The target is a helix-turn-helix transcriptional regulator: MLANKQALFDIRIQKRLTQKDLALASGLSERTINTYESDIDNLRNARYKNVEKVANALGVSVDEIFLSTVSEKPKQTA

Our starting binder is a nanobody: QVQLVESGGGLVQAEGSLRLSCLVSGDVDRLVVMGWYRQAPGKQREFVARIYVGGNTEYADSVRGRFTISKDNSKKTLYLQMGSLQPEDTAVYYCRLNYPGIYWGQGTQVTVSS

Folding the sequences together gives this model.
Amino acid sequence: MLANKQALFDIRIQKRLTQKDLALASGLSERTINTYESDIDNLRNARYKNVEKVANALGVSVDEIFLSTVSEKPKQTA
Amino acid sequence: QVQLVESGGGLVQAEGSLRLSCLVSGDVDRLVVMGWYRQAPGKQREFVARIYVGGNTEYADSVRGRFTISKDNSKKTLYLQMGSLQPEDTAVYYCRLNYPGIYWGQGTQVTVSS
């Protein structure tokens, strides 16, 4: 029912970061980033502070990570 | 420990140019996400430009076409080339690094006189 390609995956790819790069920039493990991208429920159940770290590393808001469809680049808010 | 030190600020006339530098010191493996932010008196700090490890760049609309962000990985240095400066660009400019946590420099003052 949920989209397989989340906004998080799309944002990371748009910014040309590997999962390893995003992990380093956010202070999370590469496995954690992969887990968040594999299923939206993993991201929805994640600790809010971890989602904030990812959003901050990507220069986007937390809300933008949960968008299922993106017609344009996410806003640059951070 | 990681430290960021900005330099290159100063007083410049409108339409002038400045180049800011930010030296990253400490045990940093990769400059994955770095950027420039600025804060004018009485205003919130705002995004100016960002560069990613792969080289792609992002700019605030207010500076697009006038400012260029770049980096030198071998020197662990981030740059901001600022051209066509206007009084509205007057602010303290801060360097930022996303590396397990967020690191900020202390800032460098840029003042553009009319």

The site takes in two largely helical stretches of the target, Q14 to G27 and N56 to G59. It mixes charged side chains, K15, R16 and D21, with nonpolar ones, L17, L24, A25, A57 and L58. At the outset, the nanobody's CDR1 lies by target D21, CDR2 by K15, and CDR3 across L24, A25 and N56.

Every structure and outcome we will discuss is computed, and none is measured. Numbering runs sequentially along each chain, not by an antibody scheme, and both chains happen to have an N56. We compare each variant with the template, meaning the best design so far, and replacements are always in the binder.

## Variant 1: Y52W + Y99D

We begin with two tyrosines. Y52, in CDR2, hydrogen-bonds to target K15 and rests against K15 and L17, while Y99, in CDR3, touches target L24. Y52W + Y99D is a far poorer predicted binder. No reliable binding pose emerges, and either the bulkier ring or a charge beside leucine could be responsible.

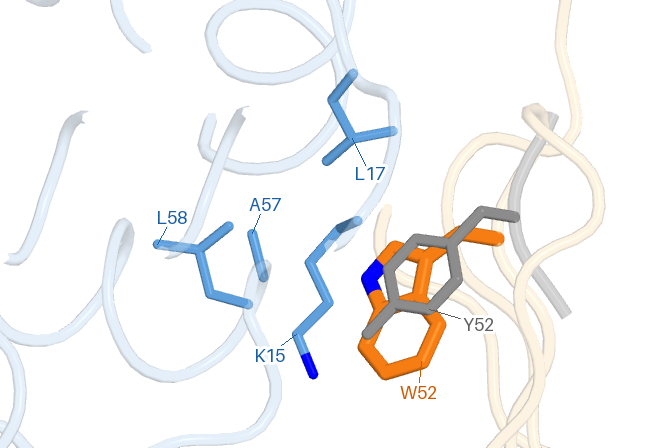
Y52W near target K15, L17, A57 and L58, with the old side chain gray, the new one orange and target residues blue. Each close-up shows one of several predicted models, with close polar atoms joined by dashes; the text goes by what most predictions agree on, which may be fewer bonds.

## Variant 2: I102V

I102V trims one carbon from a CDR3 residue that leans on target N56. The replacement is predicted to be neutral, so we keep the template. Valine makes no lasting target contact, and binder N56 stops packing against target K15, which suggests that neither contact contributes much here.

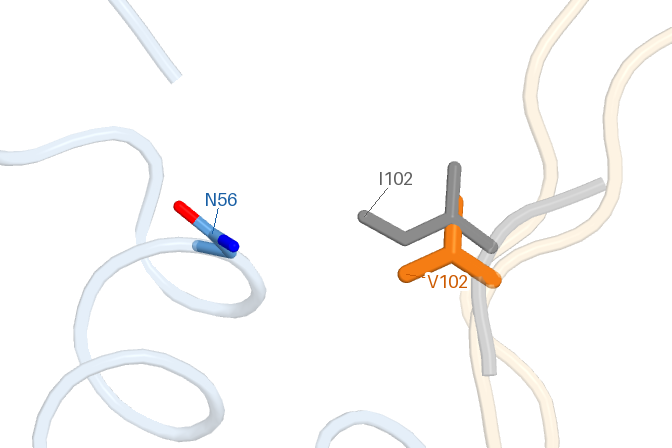
I102V beside target N56.

## Variant 3: V32P + N98L

V32, in CDR1, sits against target D21, L24 and A25. N98, in CDR3, touches target A25 and hydrogen-bonds to target N56. With V32P + N98L, the nanobody is predicted to bind far more weakly. It cannot be placed with confidence. Proline may distort CDR1, and leucine cannot make the side-chain hydrogen bond, but we cannot separate these effects.

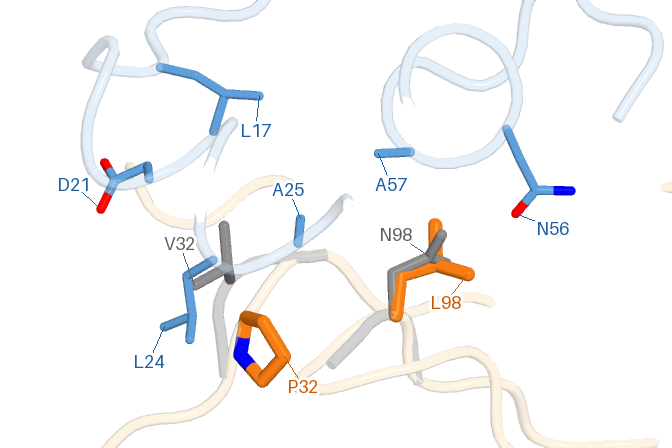
V32P + N98L overlaid on the template pose, near target D21, L24, A25 and N56.

## Variant 4: R30K + V32N + Y99V

These replacements alter R30, the CDR1 residue salt-bridged to target D21, along with V32 and Y99, which both touch target L24. The variant underperforms badly in silico, with no dependable pose. Lysine keeps the charge, so poorer nonpolar cover for L24 is a plausible cause, though any of the three could matter.

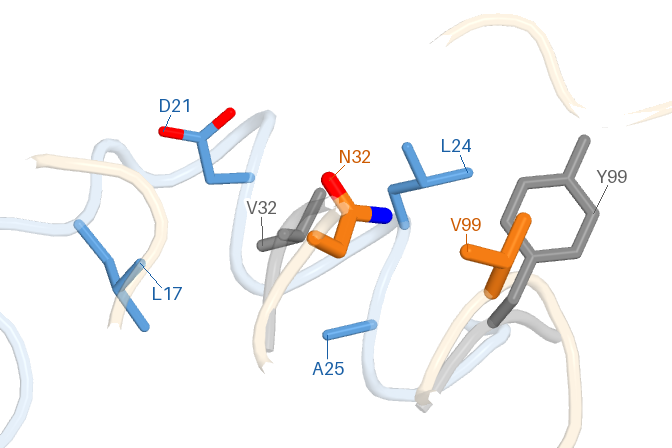
V32N + Y99V overlaid on the template pose, near target L17, D21, L24 and A25.

## Variant 5: Y52D

Now Y52D, on its own, replaces the ring lying against target K15 and L17. This is expected to be a much weaker binder, and its placement is uncertain. You might think aspartate would welcome a neighboring lysine. The likelier reading is that this position needs to cover the leucine and the lysine's hydrocarbon stem, which a short, charged group does poorly.

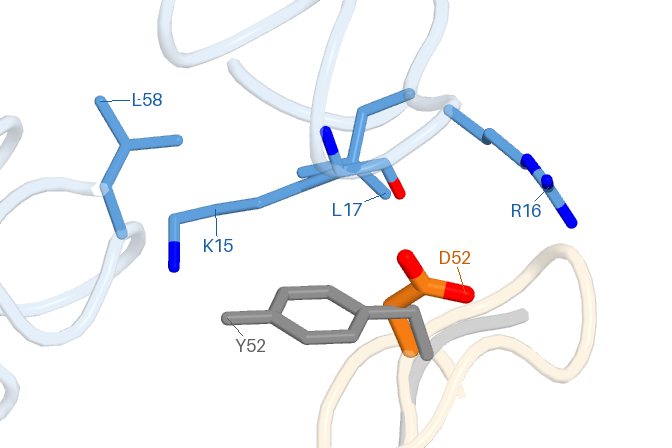
Y52D overlaid on the template pose, near target K15, R16, L17 and L58.

## Variant 6: E58R + G101I

E58, in CDR2, forms a salt bridge with target K15, and G101, in CDR3, just grazes target A25. E58R + G101I is predicted to be strongly deleterious. We get no trustworthy complex. Reversing the charge probably turns attraction to K15 into repulsion, although isoleucine might also strain a loop built around glycine.

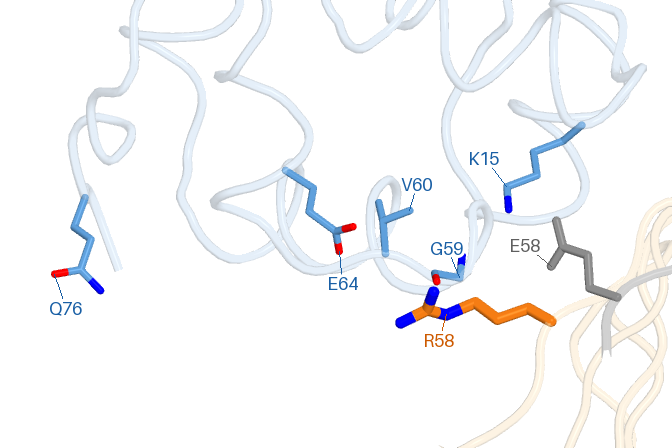
E58R near target K15, G59, E64 and Q76.

## Variant 7: R30N + N56G + Y99R

Binder N56, in CDR2, hydrogen-bonds to the target K15 backbone and touches K15 and R16. It changes here together with R30, the partner of target D21, and Y99, the neighbor of target L24. The result is a far poorer predicted binder that finds no convincing pose. Giving up a salt bridge, a hydrogen bond and a ring at once may simply cost too much.

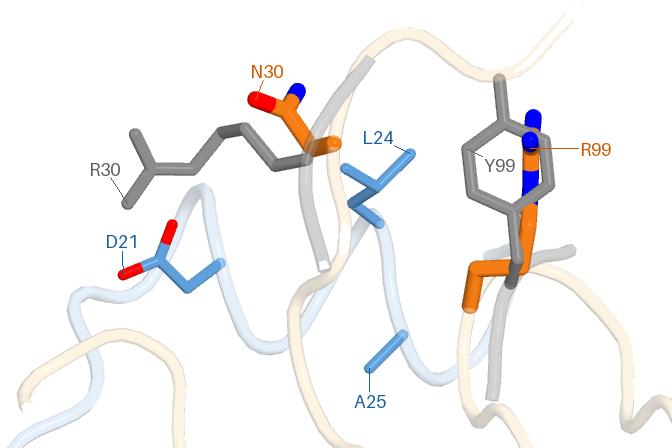
R30N + Y99R overlaid on the template pose, near target D21, L24 and A25.

## Variant 8: R50K + E58D + R96W

R50, in CDR2, holds its positive charge close to that of target K15, which pairs with binder E58. R96, in CDR3, hydrogen-bonds to target N56. With all three replaced, the design is predicted to bind more weakly. Its pose is too uncertain to read. Lysine and aspartate preserve charge, so their shorter reach, or the tryptophan, may be the problem.

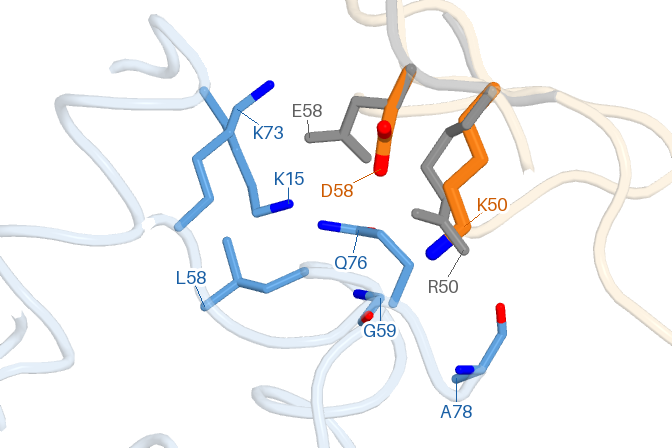
R50K + E58D overlaid on the template pose, near target K15, G59, Q76 and A78.

## Variant 9: N98F

N98F puts a ring in place of the amide that touches target A25 and hydrogen-bonds to target N56. This variant is predicted to bind far more tightly, and it becomes our template.

The hydrogen bond is gone, but F98 packs against target A25, N56 and now A57. Elsewhere, binder V33 gains packing with target L17 and binder E58 with K15, while binder V32 loses it with A25 and binder N56 with K15. The two small alanines plausibly leave a shallow nonpolar surface that a flat ring can cover.

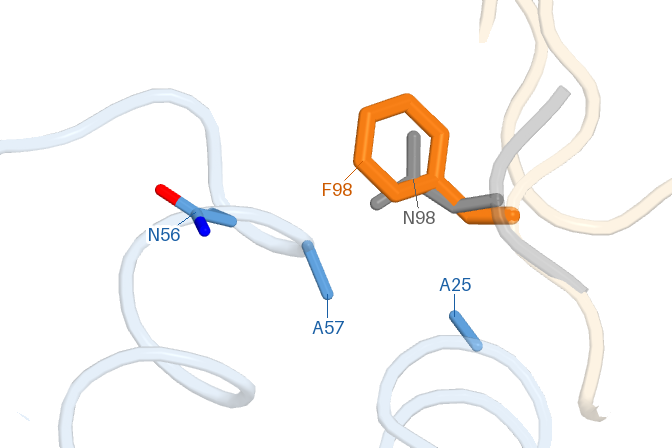
N98F beside target A25, N56 and A57.

## Variant 10: G54W + F98W

Tryptophan now replaces both G54, a CDR2 residue that only brushes target R16, and F98, on target A25, N56 and A57. The pair is predicted to be strongly deleterious, leaving no reliable pose. Crowding seems likely, though we cannot say at which position.

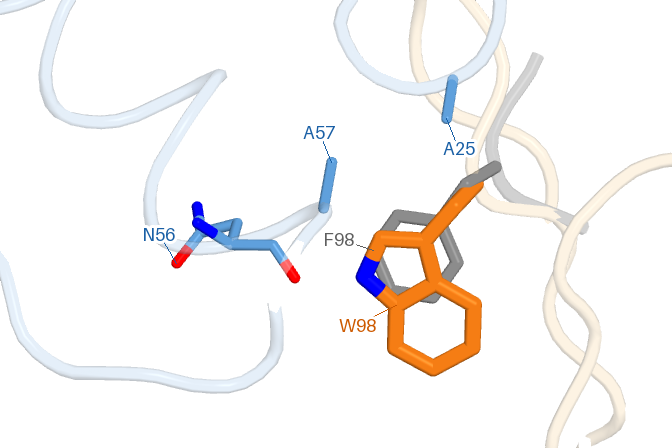
F98W overlaid on the template pose, near target A25, N56 and A57.

## Variant 11: R30Y + Y52K + Y99F

In this template, Y52 rests on target K15 and L17 and hydrogen-bonds to the L58 backbone. R30 still pairs with target D21, and Y99 touches target L24. Replacing all three gives a far poorer predicted binder with no clear placement. Y99F is chemically mild, so suspicion falls more on the lost salt bridge and on a lysine facing target K15.

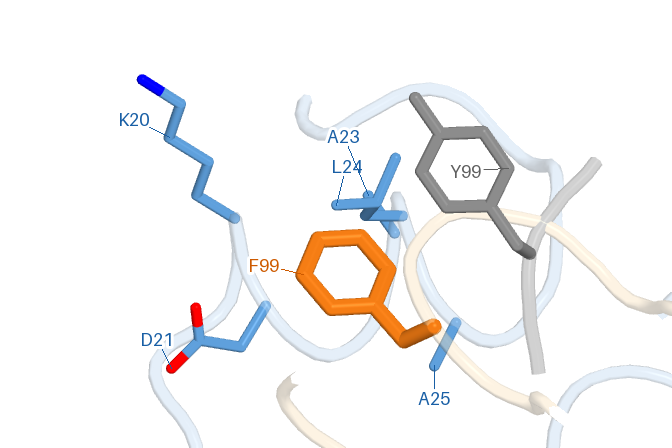
Y99F overlaid on the template pose, near target K20, D21 and L24.

## Variant 12: Y52F + P100Q

Y52F removes the hydroxyl that reaches the target L58 backbone, and P100Q replaces a CDR3 proline lying against target L24 and G27. The variant outperforms the template in silico, and we carry both replacements forward.

F52 packs against target K15, L17 and L58. Q100 touches target L24 and forms a backbone-to-backbone hydrogen bond with it. Binder V32 regains target A25 and binder R50 meets G59, while binder V33 leaves L17 and A25. A plain ring may suit the leucines, and removing proline frees a backbone NH for bonding. Either could explain the gain.

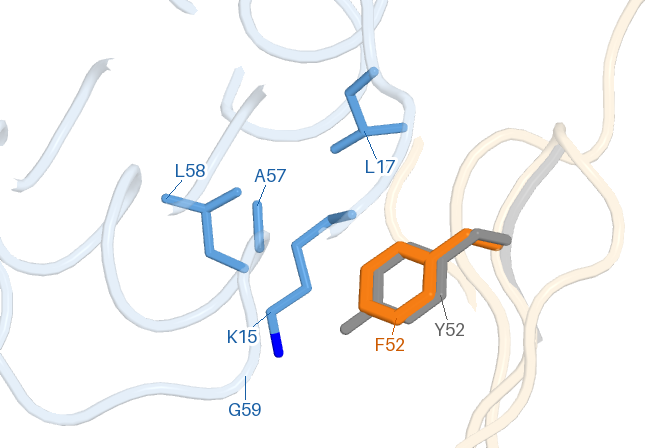
Y52F beside target K15, L17 and L58.

## Variant 13: G54S

G54S adds a small polar side chain where glycine hardly reaches target R16. It is predicted to be neutral, and the template stays. Yet S54 hydrogen-bonds to the target K15 backbone, packs against R16 and bonds to R16 through its own backbone. Binder V53 also meets target D21, and binder N56 bonds to the target Q14 backbone. These added contacts do not explain the flat result.

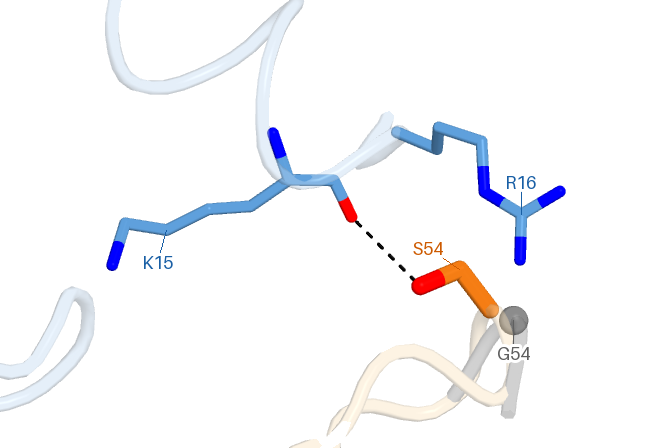
G54S beside target K15 and R16.

## Variant 14: F98V

F98V shrinks the side chain spanning target A25, N56 and A57. This is expected to be a weaker binder. Valine keeps both alanines but loses target N56, and binder E58 no longer packs against K15. New contacts from binder R30 to target L24, and from Q100 to target A25 and G27, do not compensate. Being nonpolar is apparently not enough here without the reach.

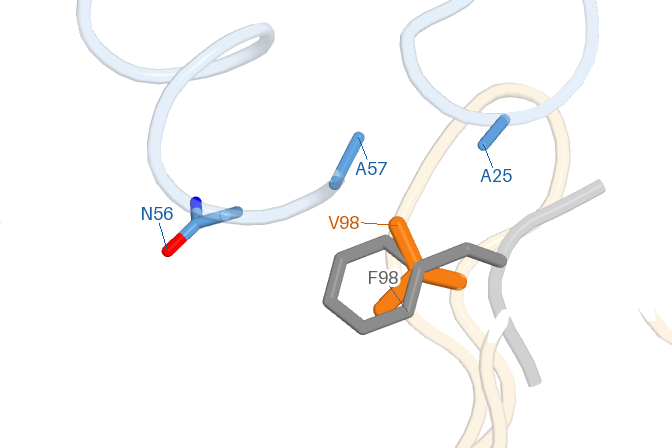
F98V beside target A25, N56 and A57.

## Variant 15: R50N + Q100Y

R50 now rests against target G59, while Q100 holds target L24 through packing and a backbone hydrogen bond. R50N + Q100Y underperforms by a wide margin in silico, and no credible pose remains. Asparagine may fall short of G59, or tyrosine may fit poorly beside L24.

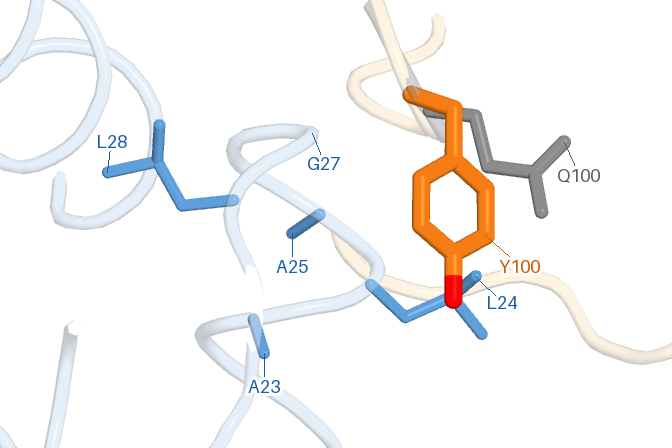
Q100Y overlaid on the template pose, near target L24, A25 and G27.

## Variant 16: G54S + N56I + G101S

G54 skims target R16, binder N56 touches R16 and bonds to the K15 backbone, and G101 lightly brushes target A25 and G27. G54S + N56I + G101S is a better predicted binder and becomes the template.

S54 now supplies a hydrogen bond to the target K15 backbone and touches R16, I56 packs against K15 and R16, and S101 only grazes A25. Binder Y37, in the framework, and R50 gain hydrogen bonds to the target A78 backbone, and binder V53 meets D21. Since G54S alone is neutral, the gain seems to need at least one companion. Perhaps serine takes over the hydrogen bond while isoleucine covers the stems of the two basic residues.

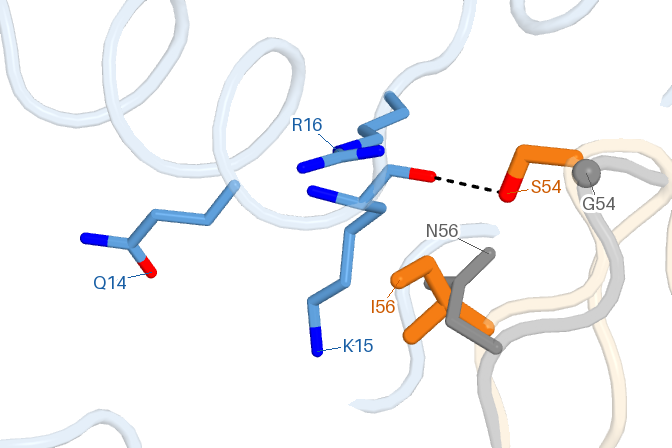
G54S + N56I beside target Q14, K15 and R16.

## Variant 17: V53I + F98N

V53I enlarges a CDR2 residue touching target D21, and F98N removes the ring from target A25, N56 and A57. The pair is predicted to be neutral, so we retain the template.

I53 still touches D21, and N98 again touches A25 and hydrogen-bonds to target N56. Binder R96 also bonds to that asparagine, while binder R30 approaches the like-charged target K20. Given the large effect of N98F earlier, this is surprising. The remodelled interface may depend less on the ring, or I53 may offset its loss.

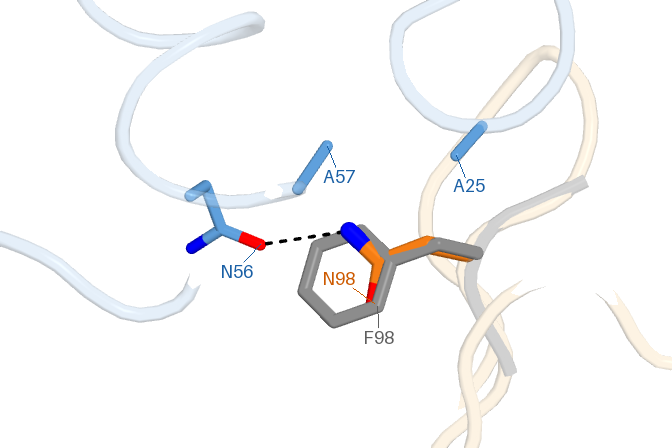
F98N beside target A25, N56 and A57.

## What this target wants

The best design is variant 16, which carries Y52F + G54S + N56I + N98F + P100Q + G101S. It is predicted to bind far more tightly than the start, with a confidently modelled interface.

Here is its sequence: QVQLVESGGGLVQAEGSLRLSCLVSGDVDRLVVMGWYRQAPGKQREFVARIFVSGITEYADSVRGRFTISKDNSKKTLYLQMGSLQPEDTAVYYCRLFYQSIYWGQGTQVTVSS

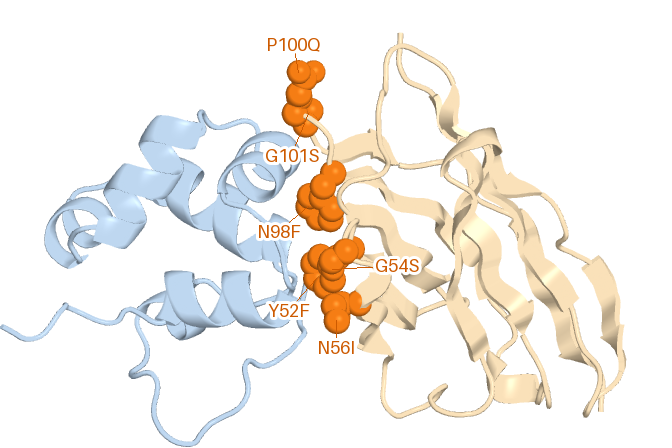
The final complex, with the target pale blue, the binder pale orange and side chains that differ from the start as orange spheres.

The predictions favor two phenylalanines on the binder: one at 52 against target K15, L17 and L58, and one at 98 over target A25, N56 and A57. The ring at 98 gives the only gain traced to a single replacement, although asparagine serves about as well in the later design alongside I53.

Around these, the favored design keeps two salt bridges, binder R30 to target D21 and binder E58 to target K15, and covers target L24 with V32 and Y99. It combines small, polar S54 with nonpolar I56 beside target K15 and R16, and it hydrogen-bonds to target backbone through Q100, R50 and Y37. Support for these features comes from modelled contacts and combined replacements, so their individual worth is less certain.

The predictions argue most directly against aspartate at 52 and valine at 98. More tentatively, they disfavor breaking either salt bridge, putting charged or polar groups at 32 or 99, and crowding the interface with tryptophan.